Mutating an antibody Fv against a bacterial (2Fe-2S)-binding protein

The starting design is an antibody Fv with no confidently predicted position on its target, a bacterial (2Fe-2S)-binding protein. Every structure here, and every gain, loss or tie, is a computational estimate rather than a measurement.

Target: MFVAEKKLIHVTSTSDIPNTGFSFEVKNRKIALYMIKDKVYALDDRCTHMRIQMTKGFRNGDIIGCPVHGALFDIATGKVLQAPAYRDIPTFDVIVKNGEVYFDTDQIVDAPELKF

Starting design: VH: EVKLHQSGAELVNPGASVKISCKAPGYTIRLSNIEWVKQRPGHGLEWIGEILPIFDSINYNEKFKDKATFTADTSSNTAYMQLSSLTSDDSAVYYCAKSGFNYWGQGTTVTVSS VL: DIELTQSPSSMYASLGERVTITCKASQDIDINLNWFQQKPGKSPKTLIYHADKLQDGVPSRFSGSGSGQDYSLIISSLEFEDMGIYYCLQNFDYNTTFGGGTKLELK

Predicted complex (target, then binder):
């Protein structure tokens, strides 16, 4: 079993990922996909400050910002760059094959997420 | 260390406008949020709102959205708050602060004459 | 709006005394809480950010703790220069809000 496991889901095509991010849900947790050049990055879709969807926020280059109060994060690493957030956004691995994005749902070990 | 420098005290007539500046030497305002706060004796501290220059975004406290207008000039590294239609209730000390409120300006006293 | 309730509203304390000031939020603010000191005629000075992180240049006798809705500022051994008003602030919600303040006076 090499391409499709029971827990590996197809998410979207790389061509369908907006500049401001593509949001999808796994086990009640929202995950955001971003493109930097030809590489896909996956982050938790909530700001570590307000738990608001990051895909409803702002982007300038490789930096994304929470829609309220302007916490800043690096897309590639999830690293927090500016208060009022002080904790990194969790990152996740994705598999990209032939321009299609797959996500291993076993990365979501808890079901802690409340709705935004 | 980042220090915020605000413009000086203002004595103004009712109905006028005033513009307060907040300069952040040693730190680029384009990559920072600037917060604005009002303090009157007996009324504590009130958040007026914030400007996020990197995104051309402004968030106002609903209470102040018809009173305050925020701008920023990245070429002069300065944020501004304009207060309009001044009344005696607008007499206060106004502060700017950096995002997260780790650093505060020295305050600008606005006095609206009666 | 998230309400912050500070206790006590004022207090007297002696030099060398351990002082504790509390700030209770009306909901979980996930350690998004700052503490400030304001002396008469001066701007606020940040002491603690993110509930428990000491701002650069603040004496180590100051500390913060808490999580969820309940937060504390602690002065381990009160000094004369610690007199003033202490405020908490939350910026977890769309509206940033402040506590009502705690006036700390020398006994």
């Amino acid at each position: 079993m090499f391409v499709a496991e029971k827990k590996l889901i197809h998410v979207t095509s790389t061509s369908d990922i907006p500049n401001t991010g593509f949001s999808f849900e796994v086990k009640n947790r929202k995950i955001a996909l971003y493109m930097i050049k030809d590489k896909v990055y996956a982050l938790d879709d909530r700001c570590t400050h307000m738990r608001i969807q990051m895909t409803k926020g702002f982007r300038n280059g490789d930096i994304i910002g929470c829609p309220v109060h302007g916490a800043l994060f690096d897309i590639a690493t999830g690293k927090v760059l500016q208060a009022p957030a002080y904790r990194d956004i969790p990152t996740f691995d994705v598999i990209v094959k032939n321009g299609e994005v797959y996500f291993d749902t076993d990365q979501i070990v808890d079901a802690p997420e409340l709705k935004f | 260390e980042v220090k915020l420098h605000q413009s000086g005290a203002e004595l103004v007539n009712p109905g006028a406008s005033v513009k307060i500046s907040c300069k952040a030497p040693g730190y680029t305002i384009r990559l920072s949020n600037i917060e604005w706060v009002k303090q009157r004796p007996g009324h504590g501290l009130e958040w007026i709102g914030e400007i996020l220059p990197i995104f051309d975004s402004i968030n106002y406290n609903e209470k102040f959205k018809d009173k305050a207008t925020f701008t920023a000039d990245t070429s002069s590294n300065t944020a501004y708050m304009q207060l309009s239609s001044l009344t005696s209730d607008d007499s206060a000390v106004y502060y700017c602060a950096k995002s997260g409120f780790n650093y505060w300006g020295q305050g600008t006293t606005v006095t609206v004459s009666s | 709006d998230i309400e912050l309730t500070q206790s006590p509203s004022s207090m007297y304390a002696s030099l060398g005394e351990r002082v504790t000031i509390t700030c209770k939020a009306s909901q979980d603010i996930d350690i998004n809480l700052n503490w400030f000191q304001q002396k008469p005629g001066k701007s606020p000075k940040t002491l603690i950010y993110h509930a428990d992180k000491l701002q650069d240049g603040v004496p180590s006798r100051f500390s913060g703790s808490g999580s969820g809705q309940d937060y504390s500022l602690i002065i381990s051994s009160l000094e004369f220069e610690d007199m003033g008003i202490y405020y908490c602030l939350q910026n977890f919600d769309y509206n940033t809000t402040f506590g009502g303040g705690t006036k700390l006076e020398l006994k």

Residues are numbered sequentially along each chain, without an antibody numbering scheme. Each variant is built on and compared with the baseline, the best design so far.

1. Is the VH L31M/VL Y49R variant worth pursuing for binding? Not for binding, which is predicted to be about unchanged. VH M31, in CDR-H1, rests against target I63 and hydrogen-bonds through its backbone to target Q82. The framework residue VL R49 finds no steady partner. The starting design remains the baseline.

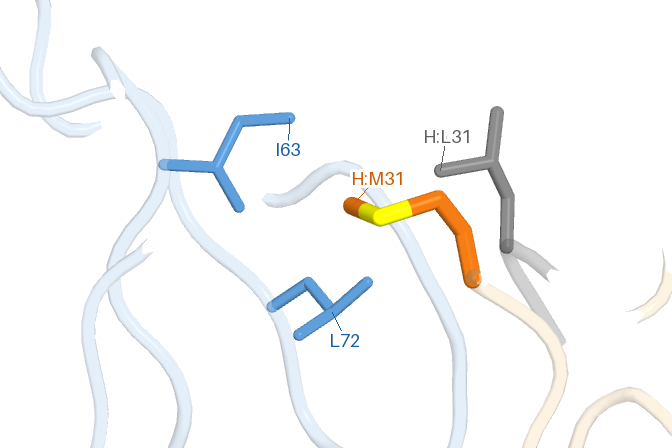
VH L31M is shown near target I63 and L72, with the old side chain gray, the new one orange and target residues blue, as in all the close-ups. These views use one predicted model apiece and draw its polar contacts as dashes; the text counts only contacts that most of the models share.

2. True or false: VL D30E/F92A would cost the binder some of its binding. False; predicted binding improves. In CDR-L1, VL E30 forms a salt bridge with target R51, plausibly helped by glutamate's longer reach. VL A92, in CDR-L3, only grazes target M50. Their effects cannot be separated, and both enter the baseline.

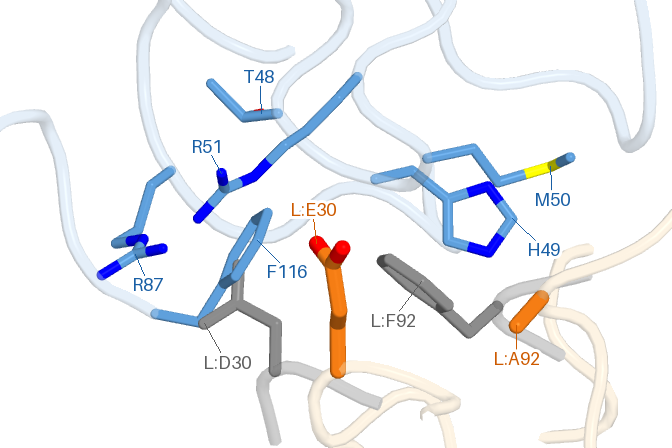
VL D30E/F92A is shown with target H49, M50, R51 and F116.

3. Is VH F55D/VL T96Q a gain, a loss or neutral for binding? A predicted loss. VH F55, in CDR-H2, lies against target F58, R59, N60, G65 and L72, while VL T96, in CDR-L3, brushes target H69. The variant cannot be placed with confidence. Burying a charge on that partly hydrophobic patch may be costly, though either mutation could be responsible. Neither is kept.

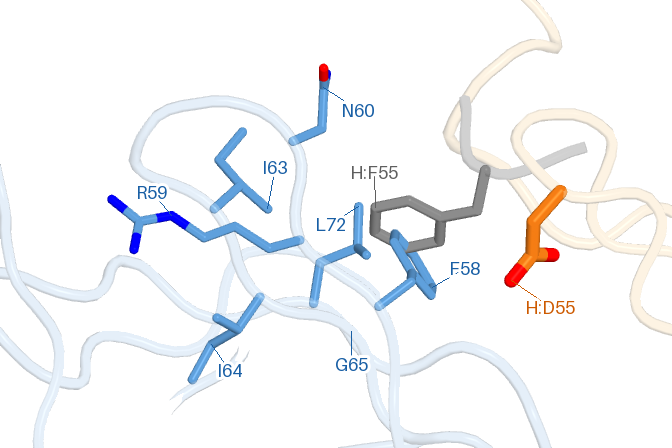
VH F55D is shown with target F58, R59, N60, G65 and L72.

4. Does binding get worse or better with VH E50D/F55N? Better, the prediction says, although both CDR-H2 positions give up contacts. The shorter VH D50 loses the glutamate's packing and hydrogen bonds with target H69, and VH N55 only skims target F58 and P67. Meanwhile VH L31 settles against target F58 and N60, and VH S32 hydrogen-bonds to target Q82. These gains may compensate, but other packing is lost too, so the explanation is incomplete. Both mutations carry forward.

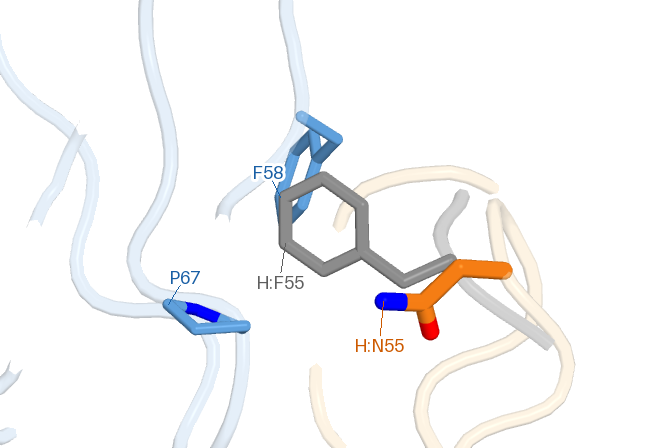
VH F55N is shown near target F58 and P67, with the old binder laid onto the new pose.

5. Is VH N33A/VL N91Y a stronger binder? Yes, it is predicted to be stronger. VH A33, in CDR-H1, keeps the packing on target H69 and adds a backbone-to-backbone hydrogen bond with it, perhaps because a small side chain allows a closer approach. VL Y91, in CDR-L3, retains its backbone bond to target H49 and lays its ring against target H49, P84 and Y86. VH D50 now hydrogen-bonds to target H69, and VH L52 packs on target V68 and H69, though a few contacts elsewhere lapse. The pair joins the baseline.

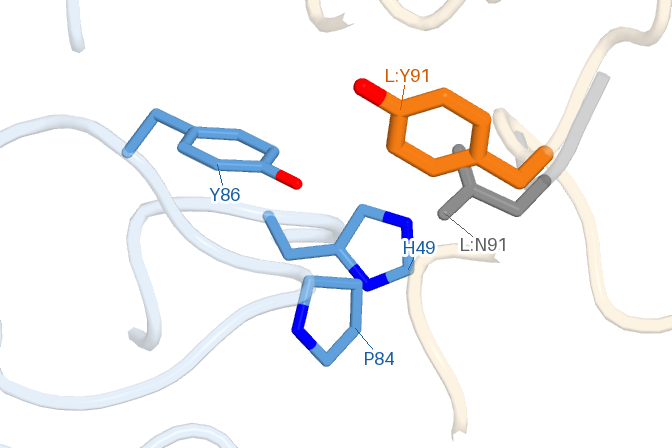
VL N91Y is shown with target H49, P84 and Y86.

6. Does VH A33K/VL E30S undermine what the baseline does well? Yes, predicted binding falls sharply. No reliable pose remains. Lysine probably crowds the spot where VH A33 meets target H69, and serine cannot reproduce the VL E30 salt bridge to target R51. Either could be damaging, and both are dropped.

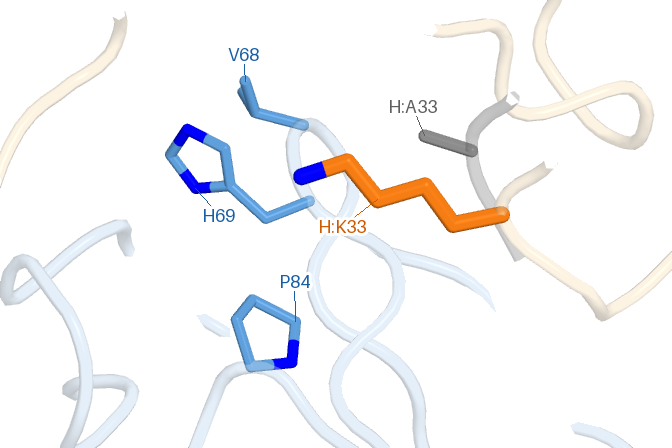
VH A33K is shown with target V68, H69 and P84.

7. Is VL D93G worth pursuing for binding? No, it is predicted to bind far worse. VL D93 only brushes target M50, and the glycine even gains a backbone hydrogen bond to target H69. However, VH L52 loses its packing on target P67 and V68. Glycine's flexibility may unsettle CDR-L3, with effects across the interface. The aspartate stays.

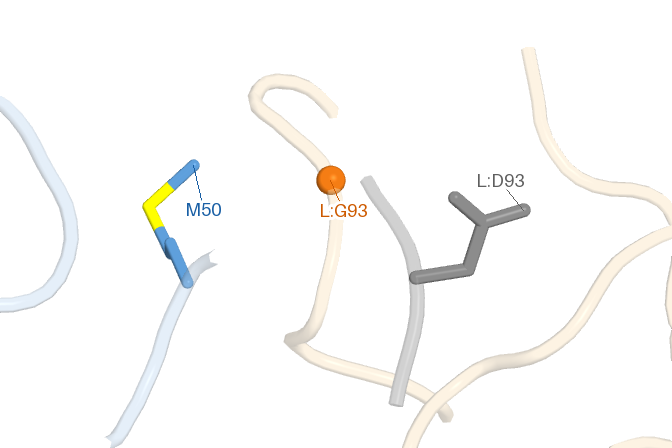
VL D93G is shown beside target M50.

8. True or false: VH I54F would cost some binding. True, a loss is predicted. Both side chains at this CDR-H2 position pack on target F58, so the contacts do not explain the difference. The branched isoleucine may simply fit better than a ring, and it is retained.

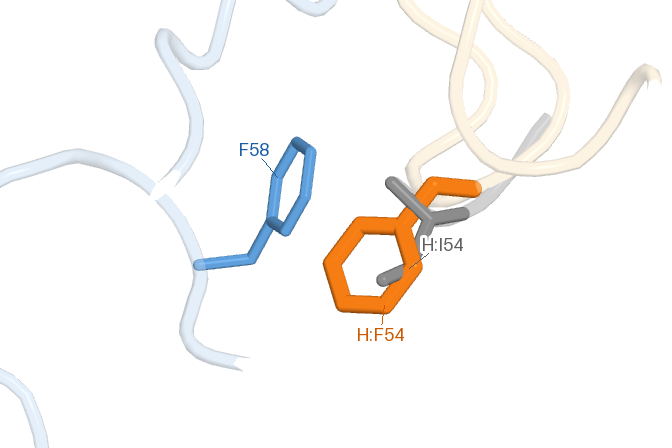
VH I54F is shown beside target F58.

9. Does VH G100P count as a gain, a loss or neutral? A computed gain. The CDR-H3 glycine makes only glancing contact with target A83, P84 and Y86, whereas proline packs on A83 and P84. Its ring supplies nonpolar surface and probably stiffens the loop. VH S57 also gains a hydrogen bond to the target P67 backbone. This becomes the baseline.

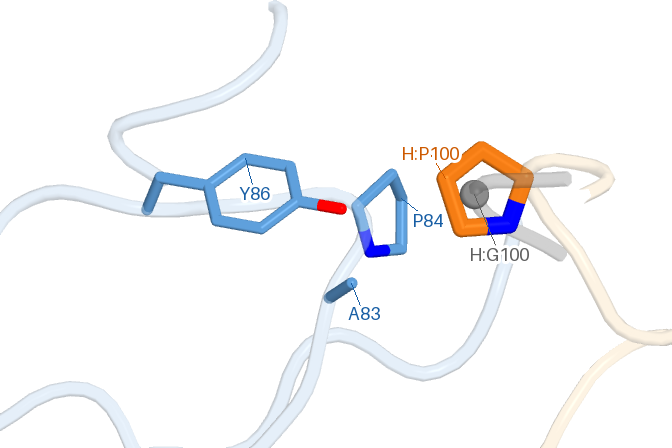
VH G100P is shown with target A83, P84 and Y86.

10. Would binding get worse or better with VH N55L/VL Y49D? Much worse, by prediction. VH L55 trades the asparagine's hydrogen bond to the target P67 backbone for packing on target F58, and VL D49 loses the tyrosine's contact with target Y86. The binder shifts and finds some new contacts, but the VL E30 salt bridge and the VH A33 backbone bond both break. Neither mutation is kept.

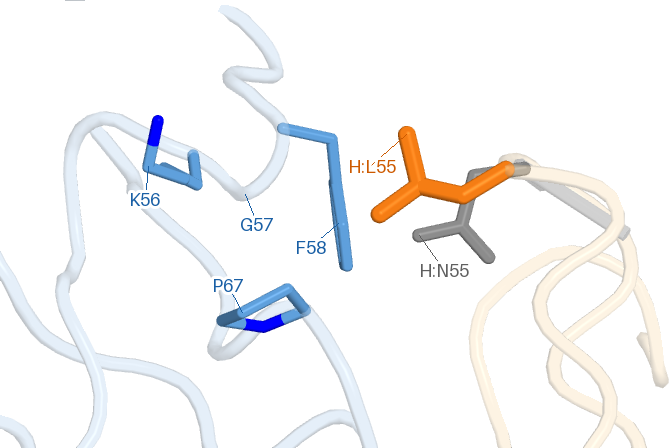
VH N55L is shown with target K56, G57, F58 and P67.

11. Is VH I54F/VL Y91H a stronger binder? No, it is predicted to be far weaker. VH F54 still sits on target F58. VL H91 keeps the backbone bond to target H49 and adds another hydrogen bond to it, but loses the packing on target H49, P84 and Y86. Since VH I54F alone cost less on an earlier baseline, losing the larger ring probably adds to the damage. The baseline stands.

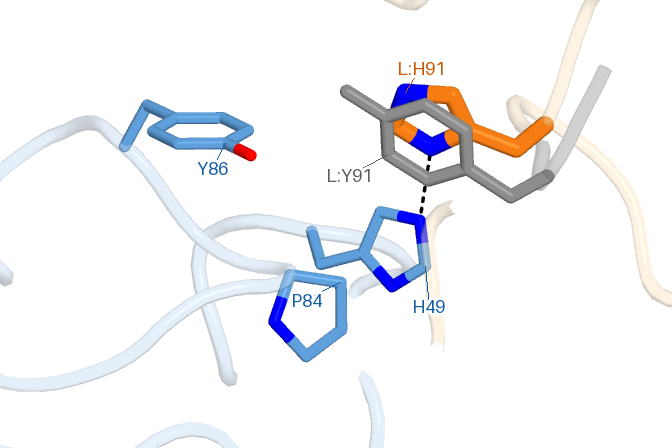
VL Y91H is shown with target H49, P84 and Y86.

12. Does VH S32Y undermine the baseline? Yes, severely in the prediction. This CDR-H1 serine lightly touches target H69 and Q82, and tyrosine merely grazes Q82. Next door, VH A33 loses its backbone bond to target H69, suggesting that the bulky ring displaces the loop. Serine stays.

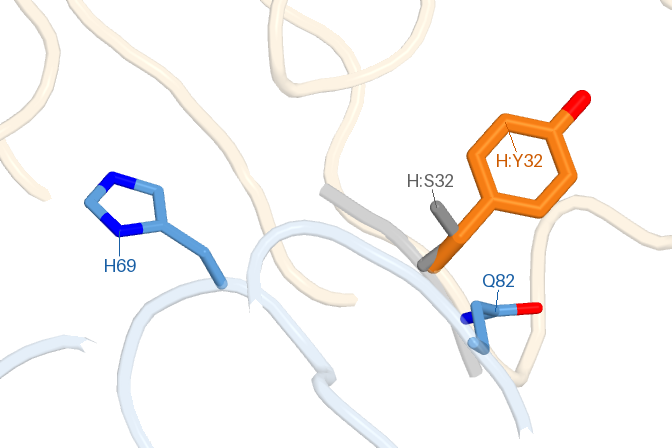
VH S32Y is shown with target H69 and Q82.

13. Is VL D93F/Y94F worth pursuing for binding? No, predicted binding is worse. VL F93 brushes target M50 as the aspartate does, and VL F94 packs on target M50 and V68 as the tyrosine does. Removing two polar groups from CDR-L3 buys no new contact, but the contacts leave the loss unexplained. Both are set aside.

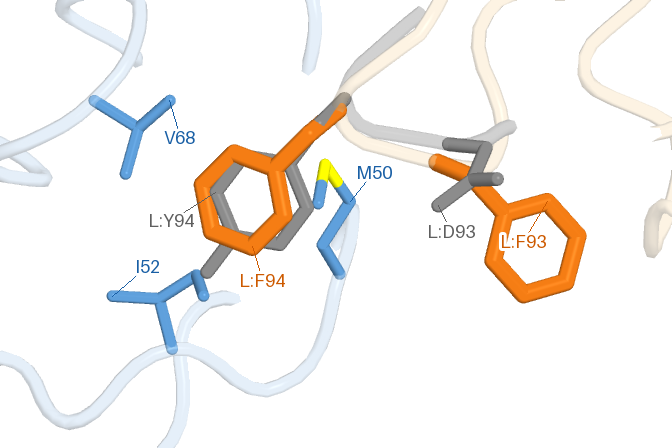
VL D93F/Y94F is shown with target M50, I52 and V68.

14. True or false: VH E35S would cost some binding. True, according to the model. The CDR-H1 glutamate only just reaches target H69, and serine makes no lasting contact. VH A33 and L52 also lose their backbone bond and packing, respectively, with that histidine. The glutamate may support the surrounding site, and it remains.

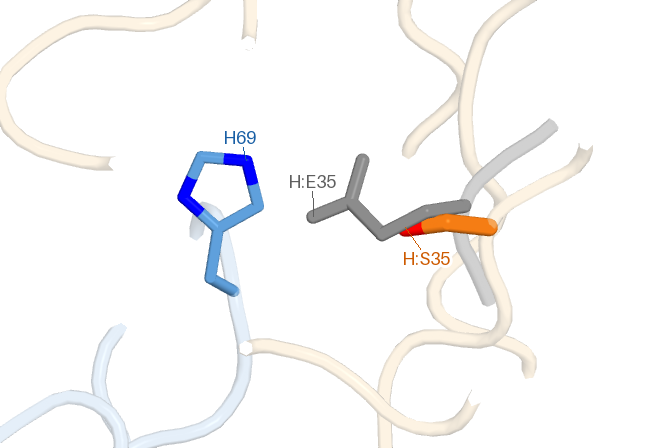
VH E35S is shown beside target H69.

15. Is VH L31Y a gain, a loss or neutral? A predicted gain. Tyrosine preserves the leucine's packing on target F58 and backbone bond to target Q82, and adds packing and a hydrogen bond with target N60. A ring with a polar tip seems well suited to these aromatic and amide neighbors. Although VH S57 loses its bond to target P67, the variant becomes the baseline.

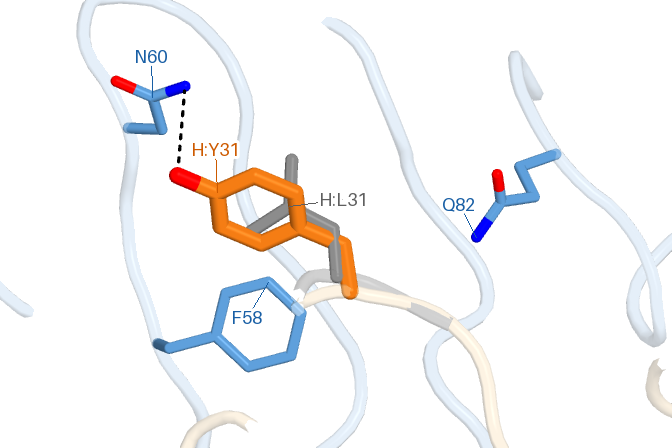
VH L31Y is shown with target F58, N60 and Q82.

16. Does binding get worse or better with VH S32N/L52Q? Far worse, the model suggests. VH L52, in CDR-H2, covers target P67, V68, H69 and G70, and the variant has no dependable pose. Polar glutamine probably suits that surface poorly, while asparagine may crowd the place of VH S32 near target H69 and Q82. Both are discarded.

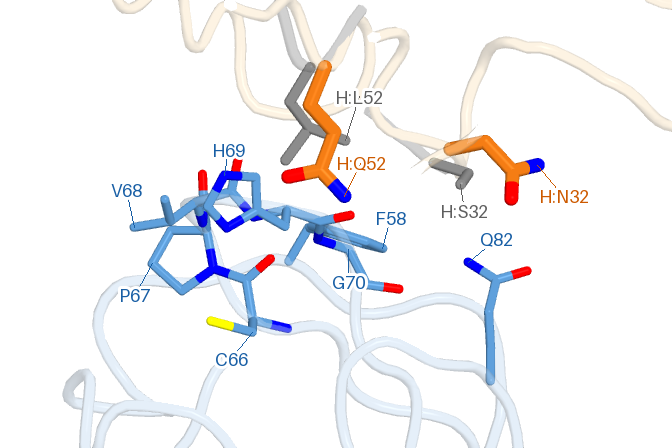
VH S32N/L52Q is shown near target P67 through G70 and Q82, with the variant laid onto the earlier design's pose.

17. Is VH Y31H/N55L a stronger binder? No, it is expected to be much weaker. The model can no longer position it confidently. Histidine may not span target F58 and N60 as VH Y31 does, and a leucine side chain cannot replace the VH N55 hydrogen bond to target P67. Both variants containing VH N55L fare badly, but neither isolates it. The baseline holds.

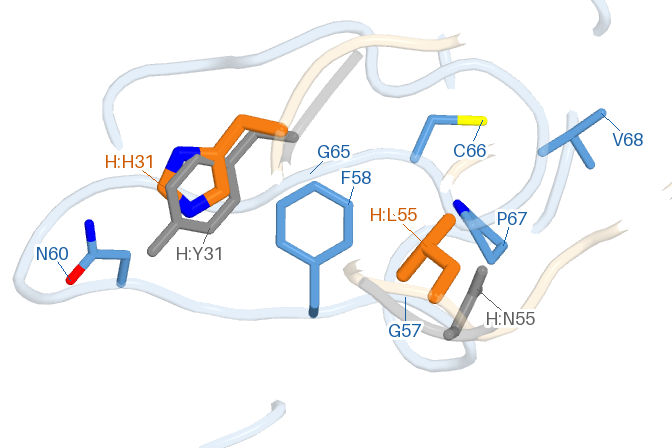
VH Y31H/N55L is shown near target F58, N60 and P67, with the variant laid onto the earlier design's pose.

18. Does VH S57F/VL N95I undermine the baseline? No, it improves on it in predicted binding. In CDR-H2, the serine skims target P67 and V68, whereas phenylalanine packs on the hydrophobic V68. VL position 95, in CDR-L3, has no steady target contact before or after. The new packing is the likelier cause, though an indirect effect of VL I95 is possible. Both are kept.

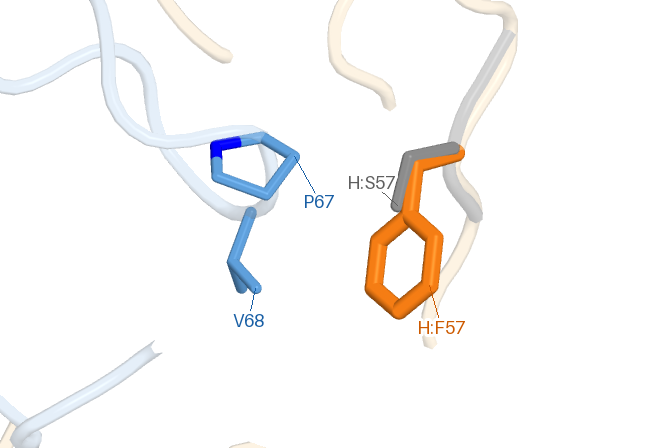
VH S57F is shown with target P67 and V68.

The best design overall carries VH L31Y/N33A/E50D/F55N/S57F/G100P and VL D30E/N91Y/F92A/N95I. It has a confidently modelled interface and is predicted to bind far better than the start.

Final design: VH: EVKLHQSGAELVNPGASVKISCKAPGYTIRYSAIEWVKQRPGHGLEWIGDILPINDFINYNEKFKDKATFTADTSSNTAYMQLSSLTSDDSAVYYCAKSPFNYWGQGTTVTVSS VL: DIELTQSPSSMYASLGERVTITCKASQDIEINLNWFQQKPGKSPKTLIYHADKLQDGVPSRFSGSGSGQDYSLIISSLEFEDMGIYYCLQYADYITTFGGGTKLELK

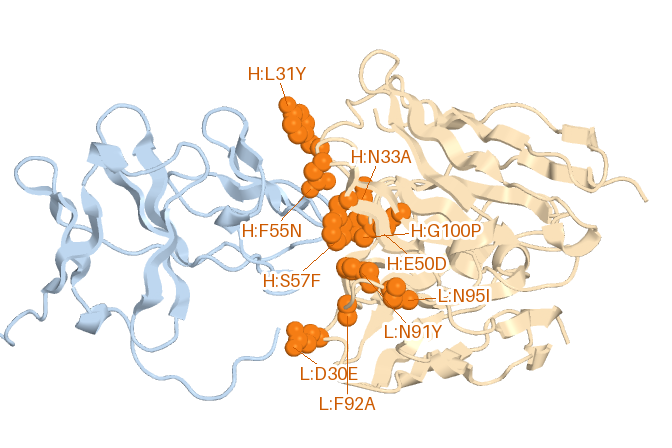
The final complex is shown with the target pale blue, the binder pale orange and side chains that differ from the start as orange spheres.

What does this target want from a binder? The predictions favor a close fit around its P67 to G70 stretch. That means small side chains at VH 32 and 33, hydrogen bonds from VH D50 to target H69 and from VH N55 to the target P67 backbone, and hydrophobic cover from VH L52 and F57. Beside this, target F58 and N60 suit the ring and hydroxyl of VH Y31, with VH I54 also against F58.

Around target A83, P84 and Y86, the predictions favor rings: VH P100 and VL Y49, H50 and Y91. VL Y94 covers target M50, I52 and V68, and the acidic VL E30 pairs with target R51.

They disfavor bulk at VH 32, phenylalanine at VH 54, serine at VH 35 and glycine at VL 93. Less certainly, since these changes come in pairs, they argue against lysine at VH 33, glutamine at VH 52, leucine at VH 55 and histidine at VL 91. Even a residue that hardly meets the target can matter, apparently by holding other contacts in place.